# Mutating a nanobody against an archaeal DNA-binding protein

The target is a DNA-binding protein from Archaea, or possibly one domain of it: MLMRQILIPEARQRIENIRMVKPDFAERVEITLIQMFQSGQLKGATPLTDEQLKQILQRMQGKKPDFRIRRAGFDE

The starting nanobody, numbered sequentially along its chain, is: QVQLVESGGGLVQPGGRLRLSCAASGFTFSNYVMQWYRQSPGTERELVAAIDNDGSITDYGDSVKGRFTISRDNAKTTVYLEMNSLKPEDTATYYCSARIQSLRYWGRGTQVTVSS

Backbone model:
Amino acid sequence: MLMRQILIPEARQRIENIRMVKPDFAERVEITLIQMFQSGQLKGATPLTDEQLKQILQRMQGKKPDFRIRRAGFDE
Amino acid sequence: QVQLVESGGGLVQPGGRLRLSCAASGFTFSNYVMQWYRQSPGTERELVAAIDNDGSITDYGDSVKGRFTISRDNAKTTVYLEMNSLKPEDTATYYCSARIQSLRYWGRGTQVTVSS
């Protein structure tokens, strides 16, 4: 329902593919997107493109940047 | 016509390794999730591993997690299963599978036998 307002068709298909692989993760993604949408964080950006969705997915998977983490104040 | 052709099975000793391949044709491979299933005689097929269409999301059955790795090469329309630290319990026919437009397709399977 809300997914059609939040995601373009290509991005919605990506969610369905993820559901086939990792259903619990797909659910967390949907919940996260709904929360972002309802809080206004996506204002002016919806419906999200597939590329924008991929960026959100990378952050949710906990992938770290490719650069060195500074010792002070980063992974506290 | 959708075709899925597995290869790379065989007889190995416990602790051994094998790499399975599944050559796919007859559909736009890069649009679809690919899965490996396995089946031992007298049991239902069980999901072993799954990979999304660009390879970024994978998951594994609990009994193979940490030992098996699924990957894909969309340019070669091939999905792989690297199997390490093989155990007798991994003995099964391994099937490549894809769900395309609500229909599930299966390859013929390749036999993996782990025995000393």

All structures and binding effects here come from computation, not from measurement.

## Design 1: V33→P

V33, in the binder's CDR1, rests against target residues N17, M20 and V21. Scoring V33→P against the target places its predicted binding far below the baseline, which remains the starting nanobody. No reliable bound arrangement emerges. Proline restricts the backbone and lacks an amide hydrogen, so it may distort the segment that faces the target helix.

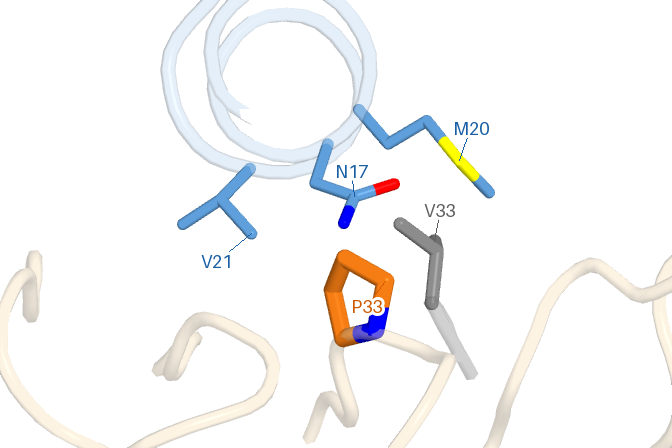
V33→P beside target N17, M20 and V21, with the old side chain gray, the new one orange and target residues blue. The close-ups each come from a single predicted structure, whose polar contacts are dashed; the text counts only contacts that most of the models share.

## Design 2: T58→V

T58, in the binder's CDR2, only grazes target V21 and K22. The binder is modified through T58→V, and its predicted affinity holds about steady. Valine makes the same marginal contact, so trading a hydroxyl for a methyl probably matters little here. The mutation is not kept.

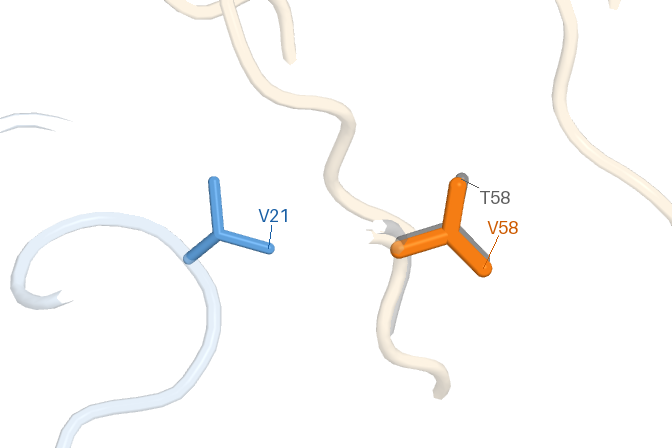
T58→V next to target V21.

## Design 3: D52→L

The binder's CDR2 residue D52 lies near target R14, I18 and V21 but hardly engages them. Once D52→L is made, the binder is expected to grip the target more tightly than the baseline does, and this design becomes the new baseline.

L52 settles against target N17, I18 and V21, while binder I57 gives up its contact with V21. Leucine likely suits this largely nonpolar stretch of helix because it covers hydrophobic surface, whereas a carboxylate is costly to shield from water without a close partner.

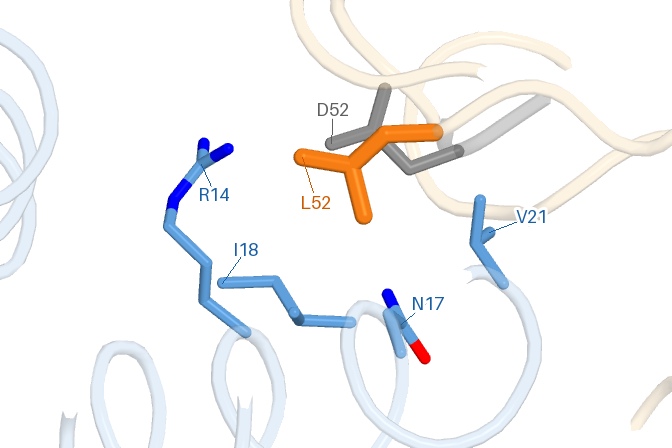
D52→L among target R14, N17, I18 and V21.

## Design 4: T58→V

With L52 in place, binder T58 still just brushes target V21 and K22. The computed binding verdict on T58→V in this new setting is essentially no change. V58 stays at the fringe of the interface, apparently gaining nothing from the leucine, and the baseline keeps its threonine.

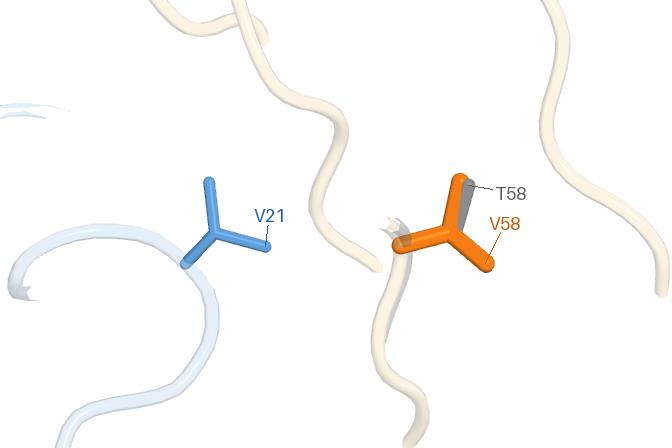
T58→V shown with target V21.

## Design 5: I57→N

I57, in the binder's CDR2, nestles against target I18, K22 and F25. Checked in silico, I57→N looks like a severe downgrade and is dropped. The model cannot place this variant with confidence. Target I18, F25 and the hydrocarbon stem of K22 offer a greasy surface, which a polar amide probably matches poorly.

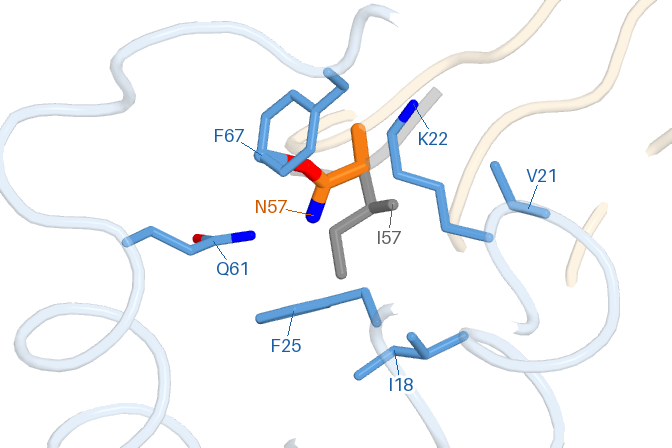
I57→N with target I18, V21, K22, F25, Q61 and F67.

## Design 6: D54→S

D54, in the binder's CDR2, forms a salt bridge with target R14. Scoring puts D54→S far below the baseline in predicted binding, so aspartate stays. The variant yields no trustworthy complex. Serine is short and neutral, and the loss of aspartate's particular pairing with the arginine is a plausible cause.

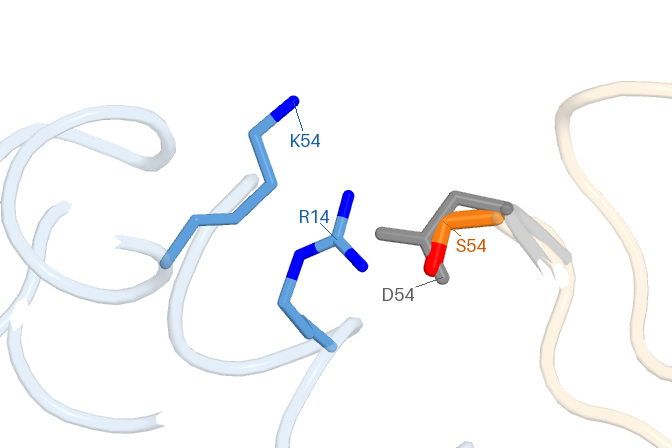
D54→S laid onto the earlier design's pose, near target R14 and K54.

## Design 7: I57→E

Binder I57 covers the patch formed by target I18, K22 and F25. With I57→E, modelled affinity falls sharply, and the baseline stands. No dependable binding mode is found. Glutamate could in principle pair with target K22, but the cost of putting a charge beside I18 and F25 likely outweighs that chance.

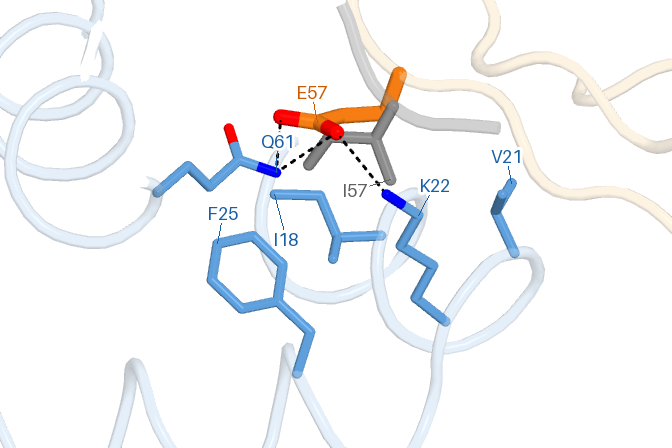
I57→E facing target I18, V21, K22, F25 and Q61.

## Design 8: T58→V and L103→K

Binder T58 skims target V21 and K22, while L103, in the binder's CDR3, has no consistent target contact. Once T58→V and L103→K are made, the binder is predicted to hold the target more tightly, and both mutations enter the baseline.

V58 remains peripheral and K103 finds no steady partner, so the contacts do not explain the gain. Since T58→V alone is neutral on the same baseline in design 4, the benefit probably comes from the lysine, by itself or in combination with the valine.

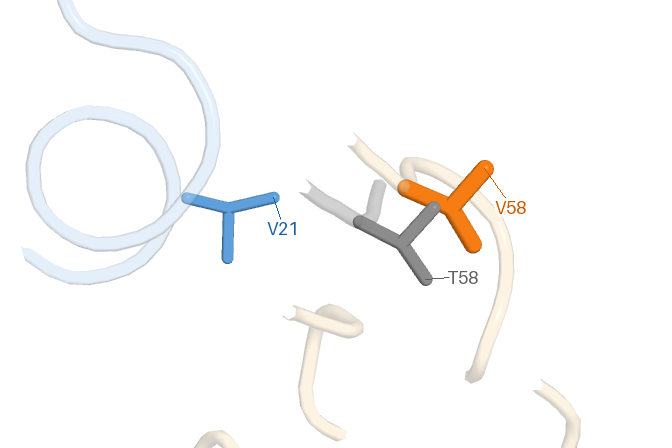
The T58→V mutation of this pair, beside target V21.

## Design 9: I100→T

I100, in the binder's CDR3, makes no lasting contact with the target. The verdict on I100→T is improved predicted binding, and the mutation is carried forward.

T100 itself only brushes target M20. The larger change is next door, where binder Q101 gains a hydrogen bond to target Q13 and leans on E16. A smaller, more polar residue may let the loop settle so that its neighbor reaches the helix. It pays to inspect the residues around a mutation as well as the mutated one.

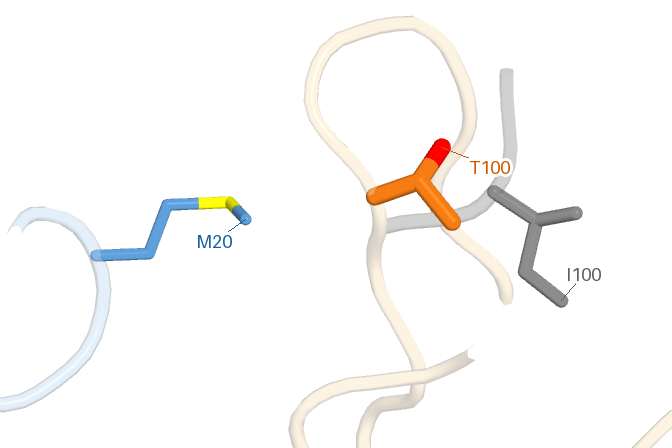
I100→T near target M20, with the old binder laid onto the new pose.

## Design 10: D54→Q

Binder D54 pairs its negative charge with target R14. In silico, D54→Q looks like a major step down and is discarded. Q54 has no stable contact with the target. Glutamine can form hydrogen bonds, but being longer and uncharged, it apparently cannot stand in for aspartate.

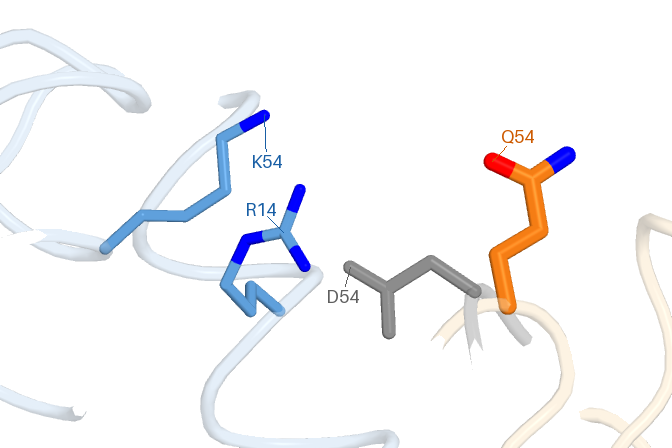
D54→Q with target R14 and K54.

## Design 11: A50→L and D54→Y

In the binder's CDR2, A50 sits against target V21 and D54 bridges to target R14. Scored together, A50→L and D54→Y land far below the baseline in predicted binding, and neither is kept. The bound structure is too uncertain to interpret. Leucine may crowd target V21, and tyrosine removes the charge facing R14, but this design cannot separate the two effects.

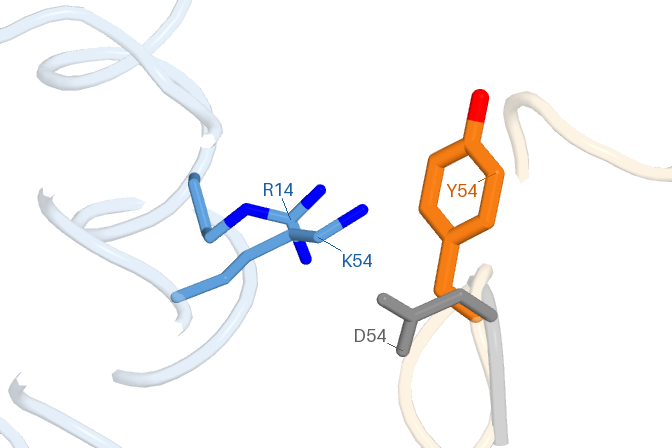
D54→Y laid onto the earlier design's pose, beside target R14 and K54.

## Design 12: L52→S

Binder L52 lies across target N17, I18 and V21. When the binder is modified through L52→S, its computed affinity drops steeply, so leucine remains.

S52 keeps only a glancing contact with target V21. Binder N53 now presses on target N17 and binder I57 regains V21, but these contacts do not appear to compensate. Together with design 3, this suggests that leucine's nonpolar bulk is what helps, and that merely removing the original charge is not enough.

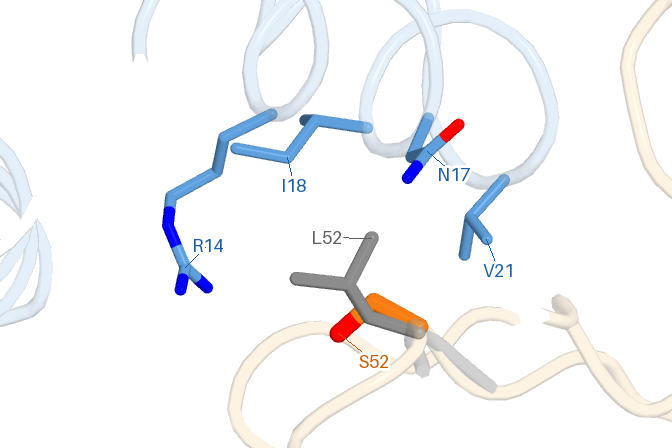
L52→S among target R14, N17, I18 and V21.

## Design 13: A50→M

The methyl group of binder A50 meets target V21. Once A50→M is made, the expected grip is far looser than the baseline's, and the mutation is set aside. The prediction settles on no convincing complex. Methionine is also nonpolar, so size is the likely problem: target V21 may leave little room here, which would also fit the leucine in design 11.

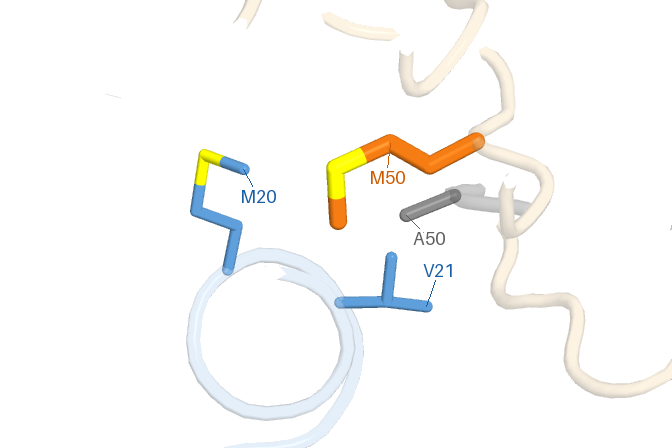
A50→M next to target M20 and V21.

## Design 14: D54→E

Binder D54 is the salt-bridge partner of target R14, and D54→E lengthens it by one methylene while preserving the charge. The predicted binding verdict is much worse, and the baseline is unchanged.

E54 still forms the salt bridge, so the contacts alone do not account for the drop. The longer, more flexible side chain may reach R14 only with strain, or may support the CDR2 turn less well. Charge alone seems insufficient at this position.

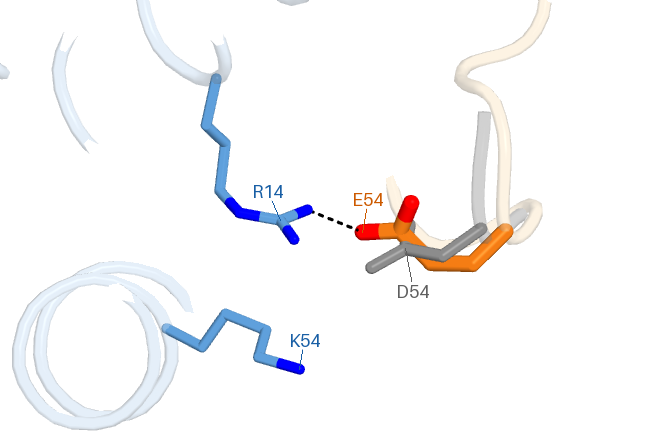
D54→E alongside target R14 and K54.

## Design 15: D59→F and R99→Q

Binder D59, in CDR2, lies against target V21 and K22, and binder R99, in CDR3, against target M20. Checked computationally, D59→F with R99→Q looks like a downgrade, and neither is adopted.

F59 spreads over target I18, V21, K22 and F25, and Q99 still meets M20, but the nanobody shifts on the target. Binder Q35 now touches target V21, binder D54 gains a salt bridge to target K54, and binder S56 hydrogen-bonds to target R14. Meanwhile, binder V33 and L52 lose target V21, and binder I57 loses target I18. The new contacts probably fail to repay the lost central packing, though neither mutation can be blamed individually.

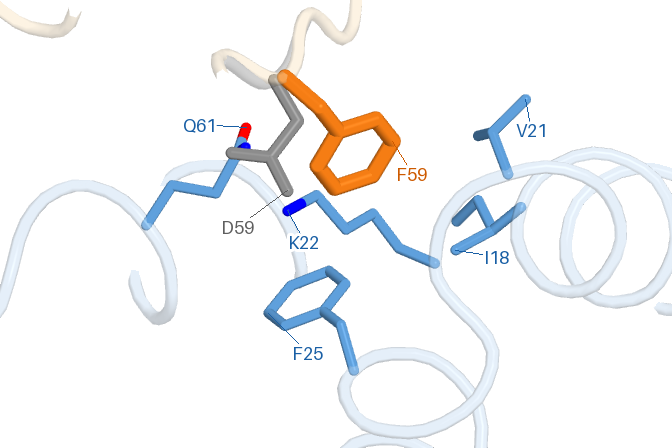
D59→F with target I18, V21, K22, F25 and Q61, the old binder laid onto the new pose.

## Design 16: I57→H

Binder I57 fits against target I18, K22 and F25. Scoring I57→H places its modelled binding far beneath the baseline, which keeps isoleucine. The variant has no well-defined position on the target. Although histidine could in principle stack with F25, its flat, polar ring is probably a poor substitute for a branched hydrocarbon.

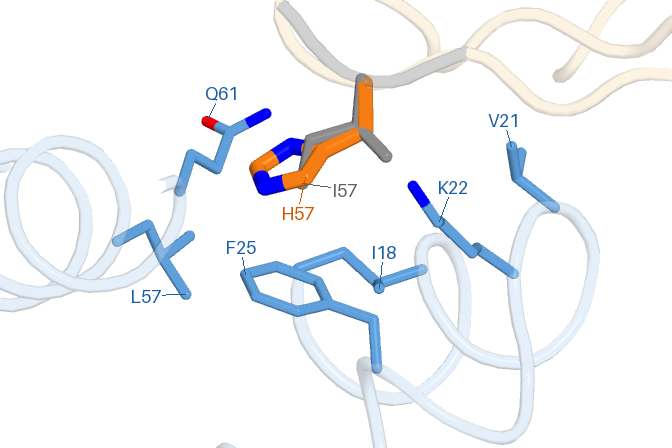
I57→H laid onto the earlier design's pose, with target I18, V21, K22, F25, L57 and Q61.

## Design 17: D54→I

Binder D54 offers its carboxylate to target R14. Through D54→I, the binder's predicted affinity falls a long way, and the mutation is rejected. No credible docking results. Isoleucine cannot pair with arginine, and its branching may also strain the loop. Trading aspartate for a hydrophobic residue, helpful at binder position 52, does not transfer to this site.

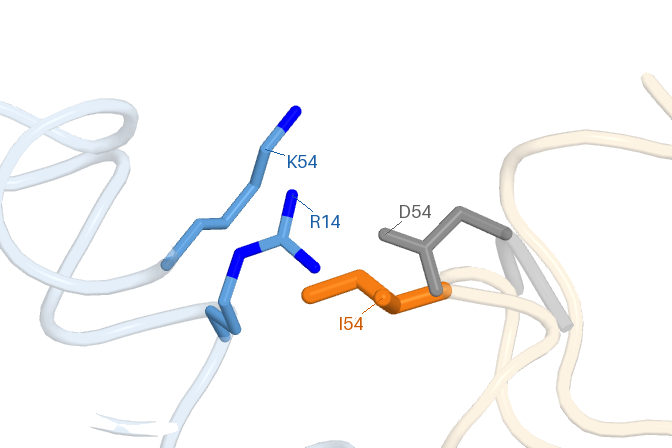
D54→I laid onto the earlier design's pose, facing target R14 and K54.

## Design 18: I57→V and T100→I

Binder I57 contacts target I18, K22 and F25, while binder T100 lightly touches target M20. Once I57→V and T100→I are made, the binder is predicted to grip more loosely, so the baseline stays.

V57 preserves the isoleucine's contacts and adds target V21. I100 has no steady target contact, and binder Q101 loses its hold on target Q13 and E16. This mirrors design 9, so the reversal at position 100 could explain the decline, leaving valine's own effect unresolved.

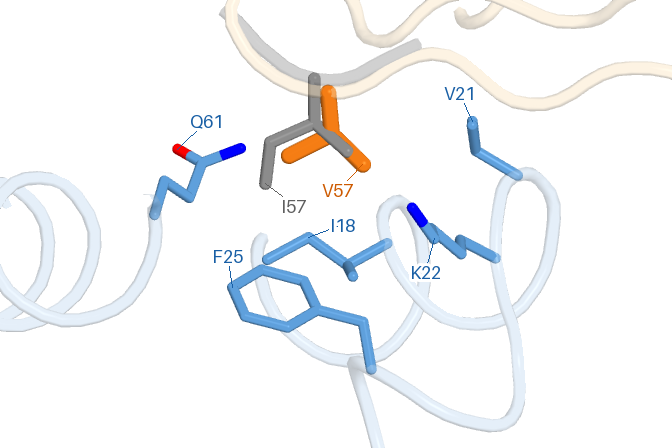
I57→V among target I18, V21, K22, F25 and Q61.

## Design 19: V58→A and R99→K

Binder V58 sits at the edge of target V21 and K22, and binder R99 rests on target M20. For V58→A with R99→K, the computed binding verdict is roughly level, and the baseline is retained. A58 remains marginal, and K99 still lies against M20. Lysine's long hydrocarbon stem plausibly does the same job as arginine's.

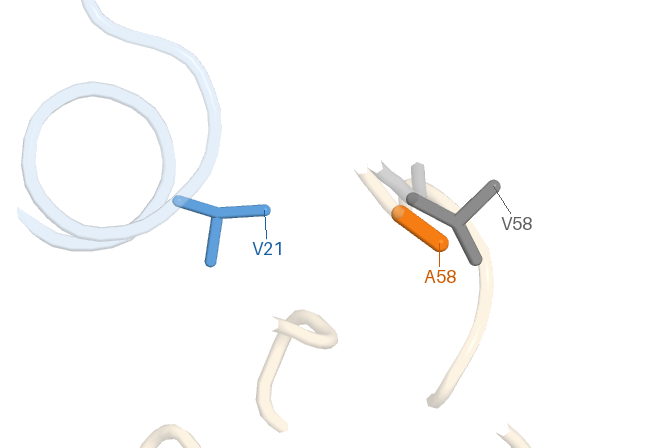
V58→A beside target V21.

## The resulting nanobody

Design 9 is the best overall. It carries D52→L, T58→V, I100→T and L103→K, has a confidently modelled interface, and is predicted to bind far better than the starting nanobody.

Its sequence is: QVQLVESGGGLVQPGGRLRLSCAASGFTFSNYVMQWYRQSPGTERELVAAILNDGSIVDYGDSVKGRFTISRDNAKTTVYLEMNSLKPEDTATYYCSARTQSKRYWGRGTQVTVSS

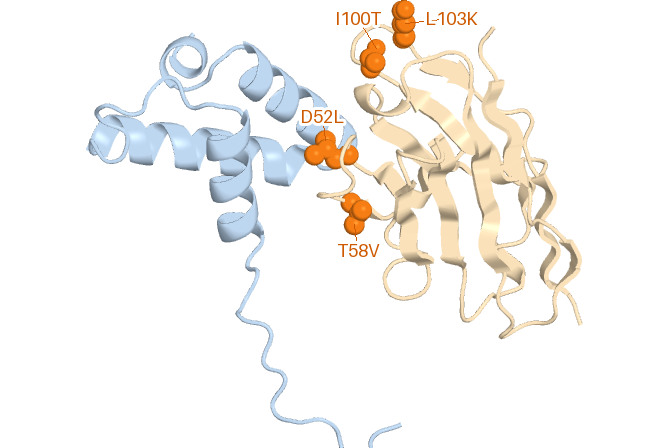
The whole final complex, with the target pale blue, the binder pale orange and side chains that differ from the start as orange spheres.

## What this target wants from a binder

The predictions favor close nonpolar packing around target I18, M20, V21 and F25. On the binder, that means valine at 33, a small alanine at 50, leucine at 52 and a branched hydrocarbon at 57, where isoleucine is best supported. Binder D59 and R99 extend the contact over target V21, K22 and M20.

Polar contacts frame this core. Binder position 54 favors aspartate specifically, paired with target R14. Binder N53 hydrogen-bonds to target N17, and binder S56 makes a backbone hydrogen bond with target Q61. Threonine at binder position 100 appears to help Q101 reach target Q13 and E16. Lysine at binder position 103 seems worth keeping, for reasons the contacts do not reveal, while position 58 looks tolerant and 99 appears to accept lysine.

The predictions argue against proline at binder position 33, bulk at 50, small polar residues at 52, polar or charged residues at 57, and every replacement tried at 54, even glutamate. They also caution against adding contacts at the expense of the existing packing on target I18 and V21.